# Editing a minibinder against a DUF1330 domain-containing protein

The landmark of this site is a loop valine, where the first and third helices of a 94-residue minibinder both meet the target, a DUF1330 domain-containing protein. All structures and outcomes here are computed, and none has been measured experimentally.

Target: MFLIIDPRIVDRDAYVATVHQWRPAAHTAEQYGGRLLVCGDRVAVIDGAWKPTNLLIVEFPDADAMNSWVGSSDYAEMVELVSQSAVMSIVAVTSHSGE

Starting binder: SSEFERLRDELWETAIEIARASDDAEALIELVHRMNRILIEHWKEGYPGGAGYLRYASARLLSAIRRTGDPELVRRARRLLREVAEEARAALAQ

Backbone model:
């Protein structure tokens, strides 16, 4: 299962200035069984109307693990920090990797 | 489709105005109200996404009122944020 977050940046200077706070907050997912696969601006748009500049992608073993983090105060703190400078779009994706 | 795109463009434009308002709590109160009106219309049209816009607007207003010593302005802002949260909850329950 993947949690994908697209933080559409409204205020780039504020976003950069707070990265030292929210990036560690994103890593708290690891305490809930998450694996942080992507966190940053190394995003290349190949085609289409979706033009993200930054992505956060976290892999979880199942929905229960993901929901534990998403319902936590750790996640709420991360969202609060990022929401100072960005509009977050959040999707959950069920993996078909054969696990 | 063009109505969905118009509403999404208005949400983004409002977010840009919020960024430009910086710590002007009076302006931010009006912009939070506008953001909420657009989102209510967005949700009534069957597009339940966009909660991130309200979170952004609310975070900016909360940040601005932390810096003001005007207790009347703080009360207005907090009342607005409660009302907006209640309206959002009601709209999404439908």

That valine, target V10, lies against binder W12, A15 and Y56. The binder's third helix also lays Y53, Y56 and A59 along target S83 to V87, where a helix gives way to a strand. Edits always refer to the binder.

## Y53W and R55G

Binder Y53 rests on target V87, while R55 grazes target V79, S83, M88 and I90. The variant's predicted affinity is far lower than the starting design's. No reliable pose emerges, so we cannot tell whether the bulkier ring or the helix-loosening glycine is responsible.

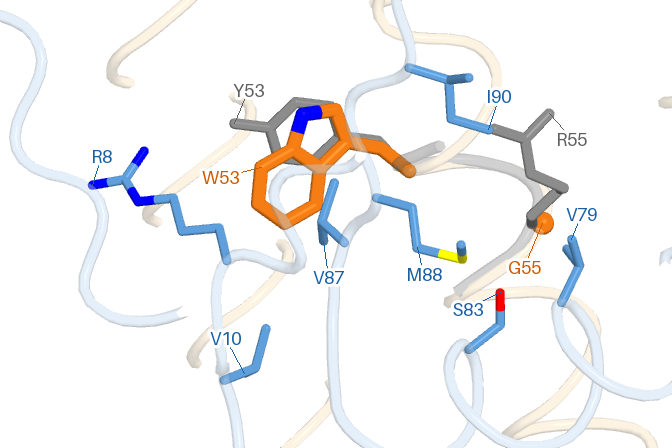
Y53W and R55G overlaid on the earlier pose, with old side chains gray, new ones orange, and target residues including V87 and M88 blue. The close-ups each come from a single predicted structure, whose polar contacts are dashed; a bond that most other predictions lack is treated as absent in the text.

## G52L and Y56M

Binder G52 just reaches target V87 and M88, and Y56 covers target V10 and Q84 to V87. Computed binding seems far weaker than at the start. The binder has no settled placement; leucine may crowd the strand, or methionine may be a poor substitute for a flat ring.

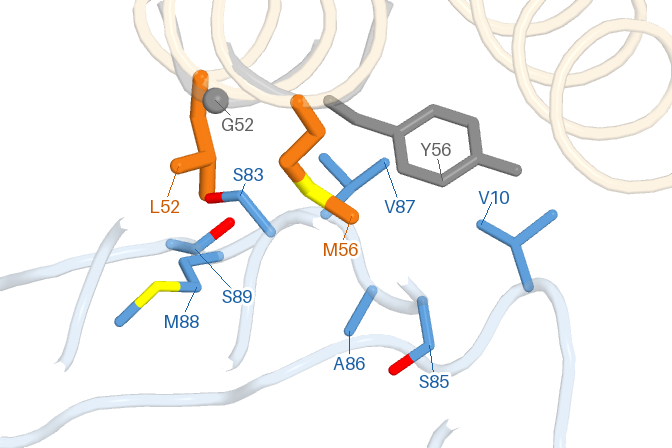
G52L and Y56M on the earlier pose, near target V10, V87 and M88.

## W12F

On the binder's first helix, W12 leans on target R8 and V10. With phenylalanine here, modelled binding is much weaker than the starting design's. This edit alone causes the loss, but there are no dependable contacts to explain it.

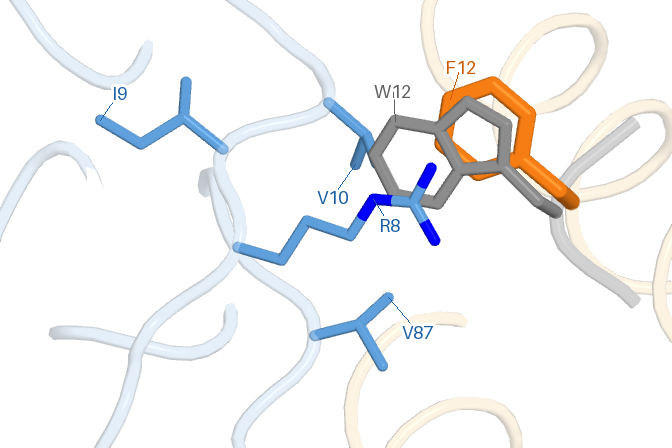
W12F beside target R8, V10 and V87.

## I16K

Binder I16 only brushes target V10. I16K strengthens predicted binding, and this becomes the best design so far. Lysine also only brushes V10, and the changes lie elsewhere: the binder's A59 backbone hydrogen-bonds to target Q84, binder R60 bonds to that residue's backbone, and binder R66 forms a salt bridge with target E80. Binder A15 eases off target V10, and Y56 off target Q84. The binder may have reseated, though the lysine's own contacts do not say why.

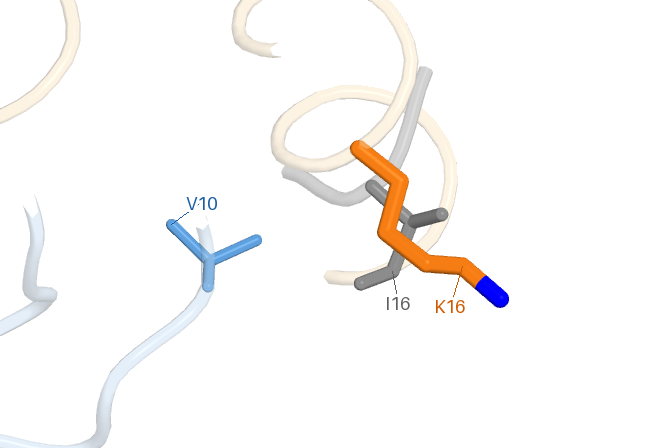
I16K beside target V10.

## K16I and Y56A

Binder K16, at the fringe of target V10, reverts, while alanine replaces the ring covering target V10 and S85 to V87. Predicted affinity is far below that of the best design so far. No pose is trustworthy. Since isoleucine allowed one at the start, the missing ring is the likelier cause.

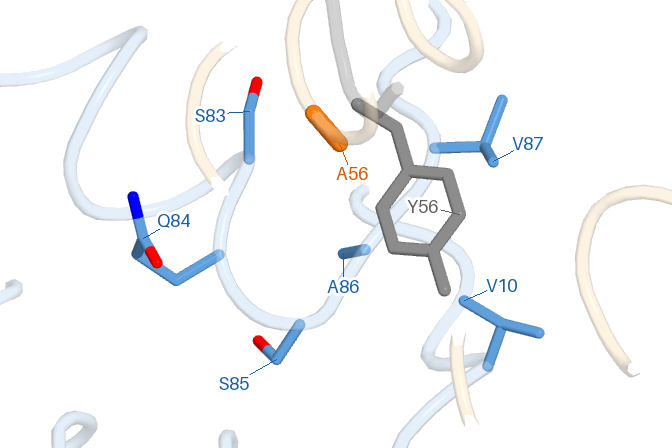
Y56A on the earlier pose, facing target V10 and S83 to V87.

## G52Y and Y56L

A ring is added at binder G52, close to target V87 and M88, and removed at Y56, over target V10 and S85 to V87. Binding seems far weaker in the prediction than for the I16K design. The placement is uncertain, suggesting that a ring one turn away either cannot compensate or does not fit.

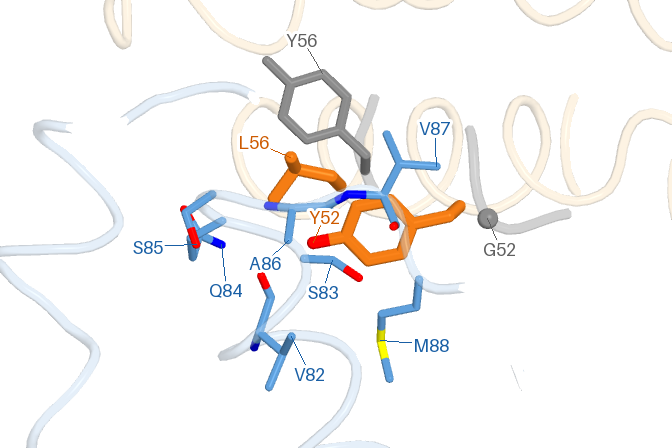
G52Y and Y56L on the earlier pose, along target V82 to M88.

## R55M and Y56K

Binder R55 now rests on target V79, with Y56 still across target V10 and S85 to V87. This variant's computed binding is much weaker than that of the best design so far. It finds no convincing pose, perhaps because lysine's charge is costly to bury between valines, although methionine could contribute.

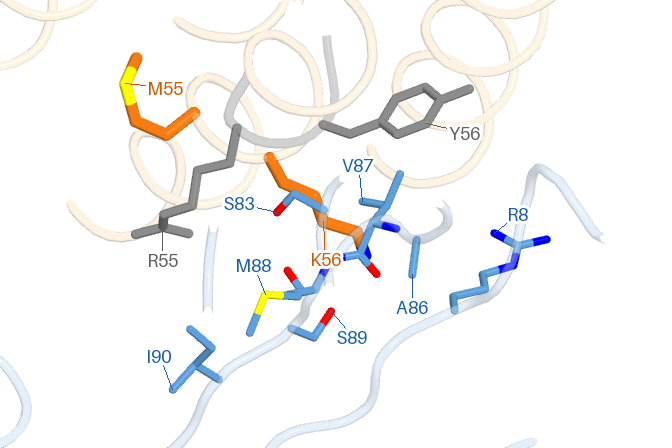
R55M and Y56K on the earlier pose, near target S83, V87 and I90.

## A15L and R66T

Binder A15 grazes target V10, and R66 pairs with target E80. Together the edits greatly weaken predicted binding relative to the I16K design. Without a reliable complex, crowding by leucine and loss of the salt bridge both remain possible causes.

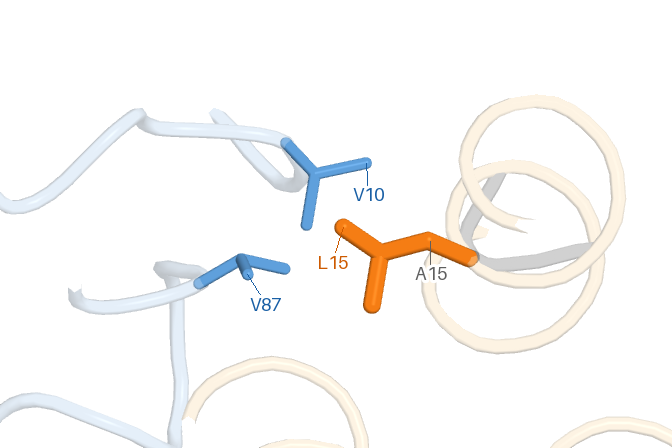
A15L on the earlier pose, beside target V10 and V87.

## Y56F and R66K

Binder Y56, over target V10 and S85 to V87, loses its hydroxyl, and lysine replaces the arginine paired with target E80. Predicted affinity is higher than for the best design so far, and both edits are kept. F56 retains the ring's contacts and adds target Q84, while K66 scarcely reaches target E80. Phenylalanine may fit more closely with no hydroxyl to accommodate, but its effect is not isolated.

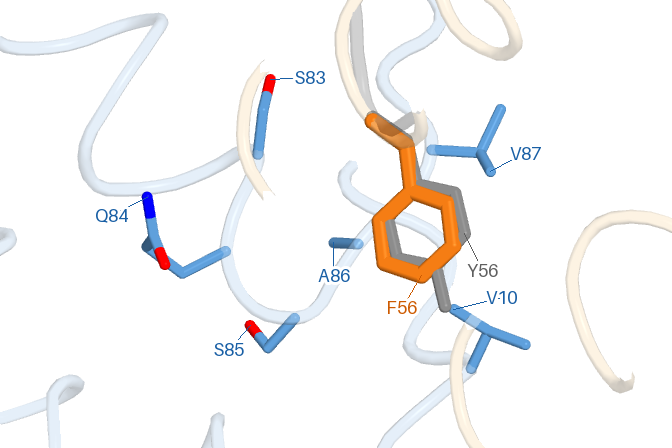
Y56F against target V10 and S83 to V87.

## E45A and L62R

E45, on the binder's second helix, has no persistent target contact, and L62 just reaches target E80. Computed binding seems stronger than for the best design so far, so both edits carry forward. A45 still makes no lasting contact, whereas R62 forms a salt bridge with target E80. Offering that acid a positive partner is the natural explanation, though alanine may help through helix stability or net charge.

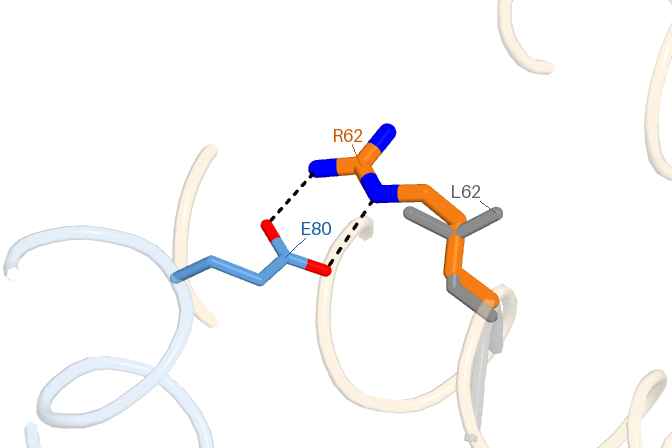
L62R beside target E80.

## A19Y and R62N

Binder A19 now sits against target D11, and R62 pairs with target E80. Modelled binding for this variant is far weaker than for the best design so far. Y19 contacts target V10 and hydrogen-bonds to target D11, but N62 loses hold of the target. Binder R60 also gives up a salt bridge with D11, and F56 its packing on target A86. The lost charge pairs probably outweigh the gains.

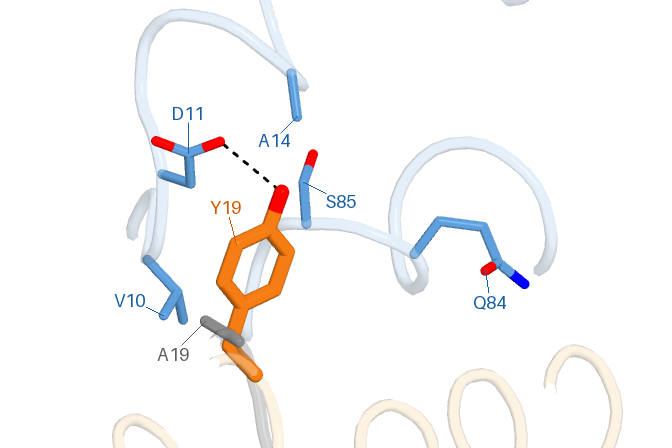
A19Y near target V10, D11 and Q84.

## W12M and R55A

Binder W12 lies on target R8 and V10, while R55 skims target V79, S83, M88 and I90. The edits leave predicted binding about unchanged and are not kept. M12 holds only target V10, A55 grazes target V79 and S83, and binder R8 comes near the like-charged target R8. Tryptophan thus appears replaceable in this background; flexible methionine may adapt where phenylalanine cannot.

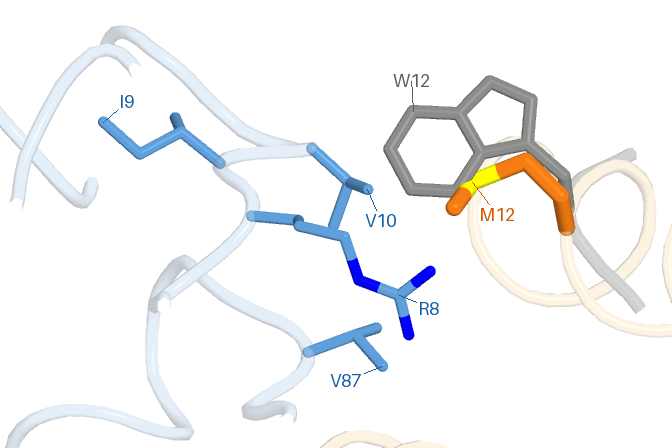
W12M beside target R8, V10 and V87.

## A19L and A59L

Binder A19 touches target D11, while A59 sits on target S83, its backbone bonded to target Q84. Expected affinity is far lower than that of the best design so far. L19 adds target V10 and L59 adds target E80, but the backbone bond and binder R62's salt bridge disappear, and F56 and R60 lose packing. The extra bulk plausibly props the third helix away.

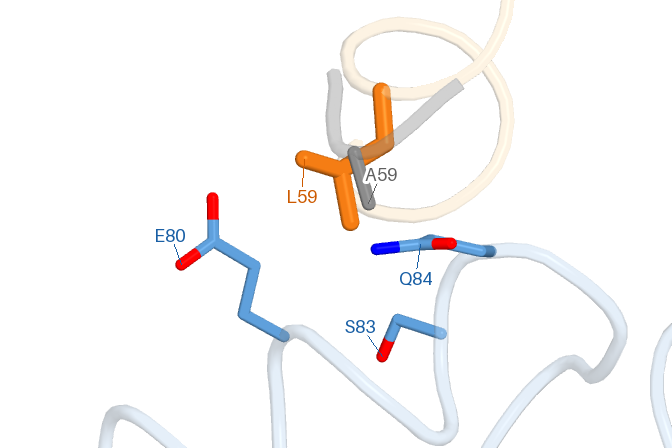
A59L among target E80, S83 and Q84.

## K16V and Y53F

Binder K16 brushes target V10, and Y53 rests on target V87. Computed binding seems about level with the best design so far, which stays. V16 has no steady contact, F53 keeps target V87, and binder W12 now meets it too. The hydroxyl of Y53 looks dispensable.

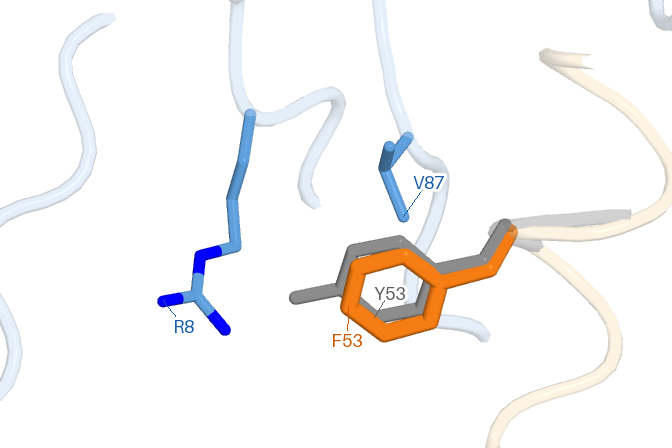
Y53F beside target R8 and V87.

## K16H

Here only the lysine skimming target V10 changes. The variant's predicted binding is roughly on par with the best design so far, and lysine stays. Histidine lies more fully against V10 without evident benefit, suggesting that the earlier gain does not specifically require lysine.

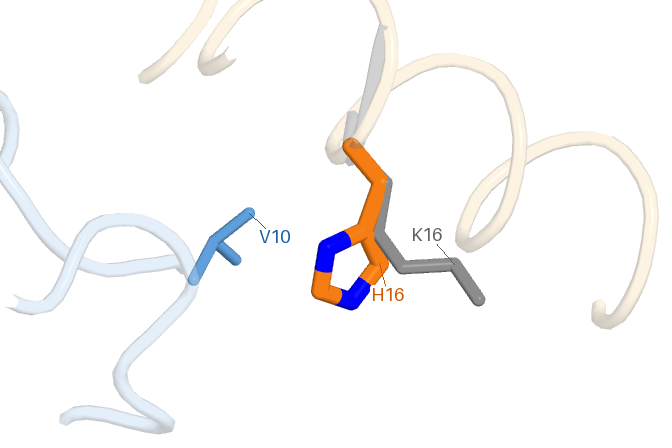
K16H beside target V10.

## A15L and R55T

Binder A15 lightly touches target V10 and V87, as R55 does target V79, S83, M88 and I90. The pair greatly weakens modelled binding relative to the best design so far. L15 presses on both V10 and V87, T55 grazes target V79 and S83, and binder Y53 hydrogen-bonds to target R8. However, binder W12 loses its packing on target R8, and A19 on target D11. Since R55A is tolerated alongside W12M, leucine displacing its neighbours is the likelier cause.

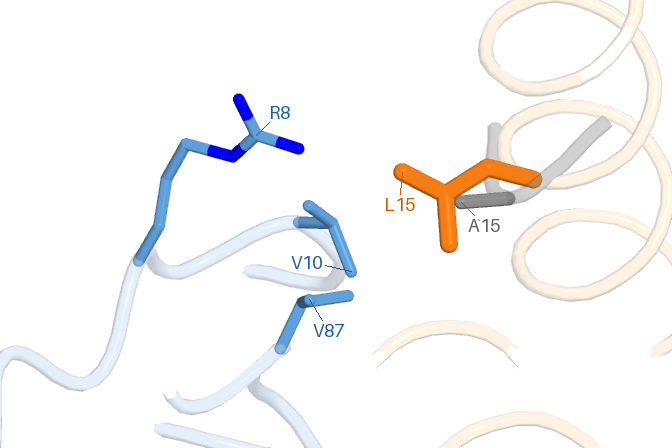
A15L near target R8, V10 and V87.

## A15E and K16L

Both binder residues graze target V10, and A15 also target V87. Predicted affinity is lower than for the best design so far. E15 meets V10 and forms a salt bridge with target R8, which also bonds to binder Y53, while L16 makes no lasting contact. Binder W12 loses its packing on target R8 and V10, which may cost more than the charge pair returns.

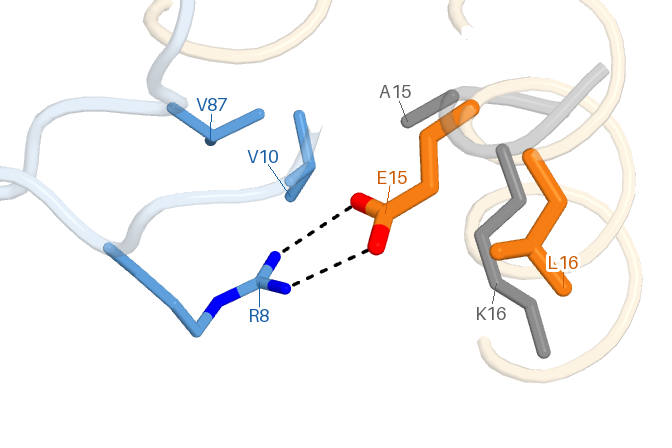
A15E and K16L near target R8, V10 and V87.

## W12M and F56Q

Binder W12 covers target R8 and V10, and F56 spans target V10 and Q84 to V87. Computed binding seems far weaker than for the best design so far. There is no dependable pose. Because M12 is tolerated alongside R55A, suspicion falls on polar glutamine replacing the ring.

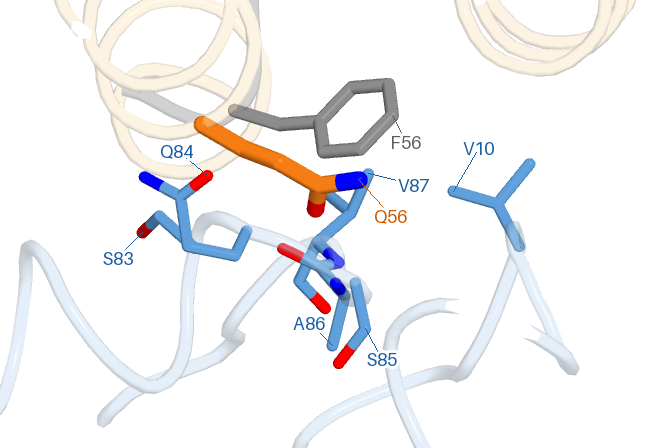
F56Q on the earlier pose, facing target V10 and S83 to V87.

## The final design and what the target wants

The overall best is the variant that introduces E45A and L62R on top of I16K, Y56F and R66K. Its interface is confidently modelled, and its predicted binding is far stronger than the starting design's.

Final binder: SSEFERLRDELWETAKEIARASDDAEALIELVHRMNRILIEHWKAGYPGGAGYLRFASARLRSAIKRTGDPELVRRARRLLREVAEEARAALAQ

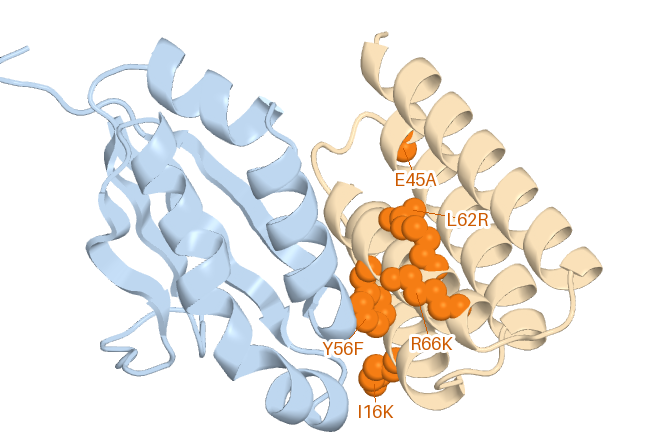
The final complex, with the target pale blue, the binder pale orange, and side chains changed from the start as orange spheres.

The predictions favor an aromatic ring at binder position 56, phenylalanine in the best design, spread over target V10 and Q84 to V87. Every nonaromatic replacement fares far worse, though each comes with another edit. Beside it, they accept tyrosine or phenylalanine at binder position 53 on target V87, and tryptophan at 12 on target R8 and V10, with methionine tolerated in one pairing.

Around this core they favor polar partners: binder R62 for target E80, binder R60 for target D11 and the Q84 backbone, and binder S63 hydrogen-bonded to target Q84. Binder position 16 does better with lysine than isoleucine, and histidine serves about as well as lysine. Finally, they favor keeping binder G52, A15, A19 and A59 small, on the evidence of paired edits, and avoiding larger side chains that gain local contacts at the expense of their neighbours' packing and salt bridges.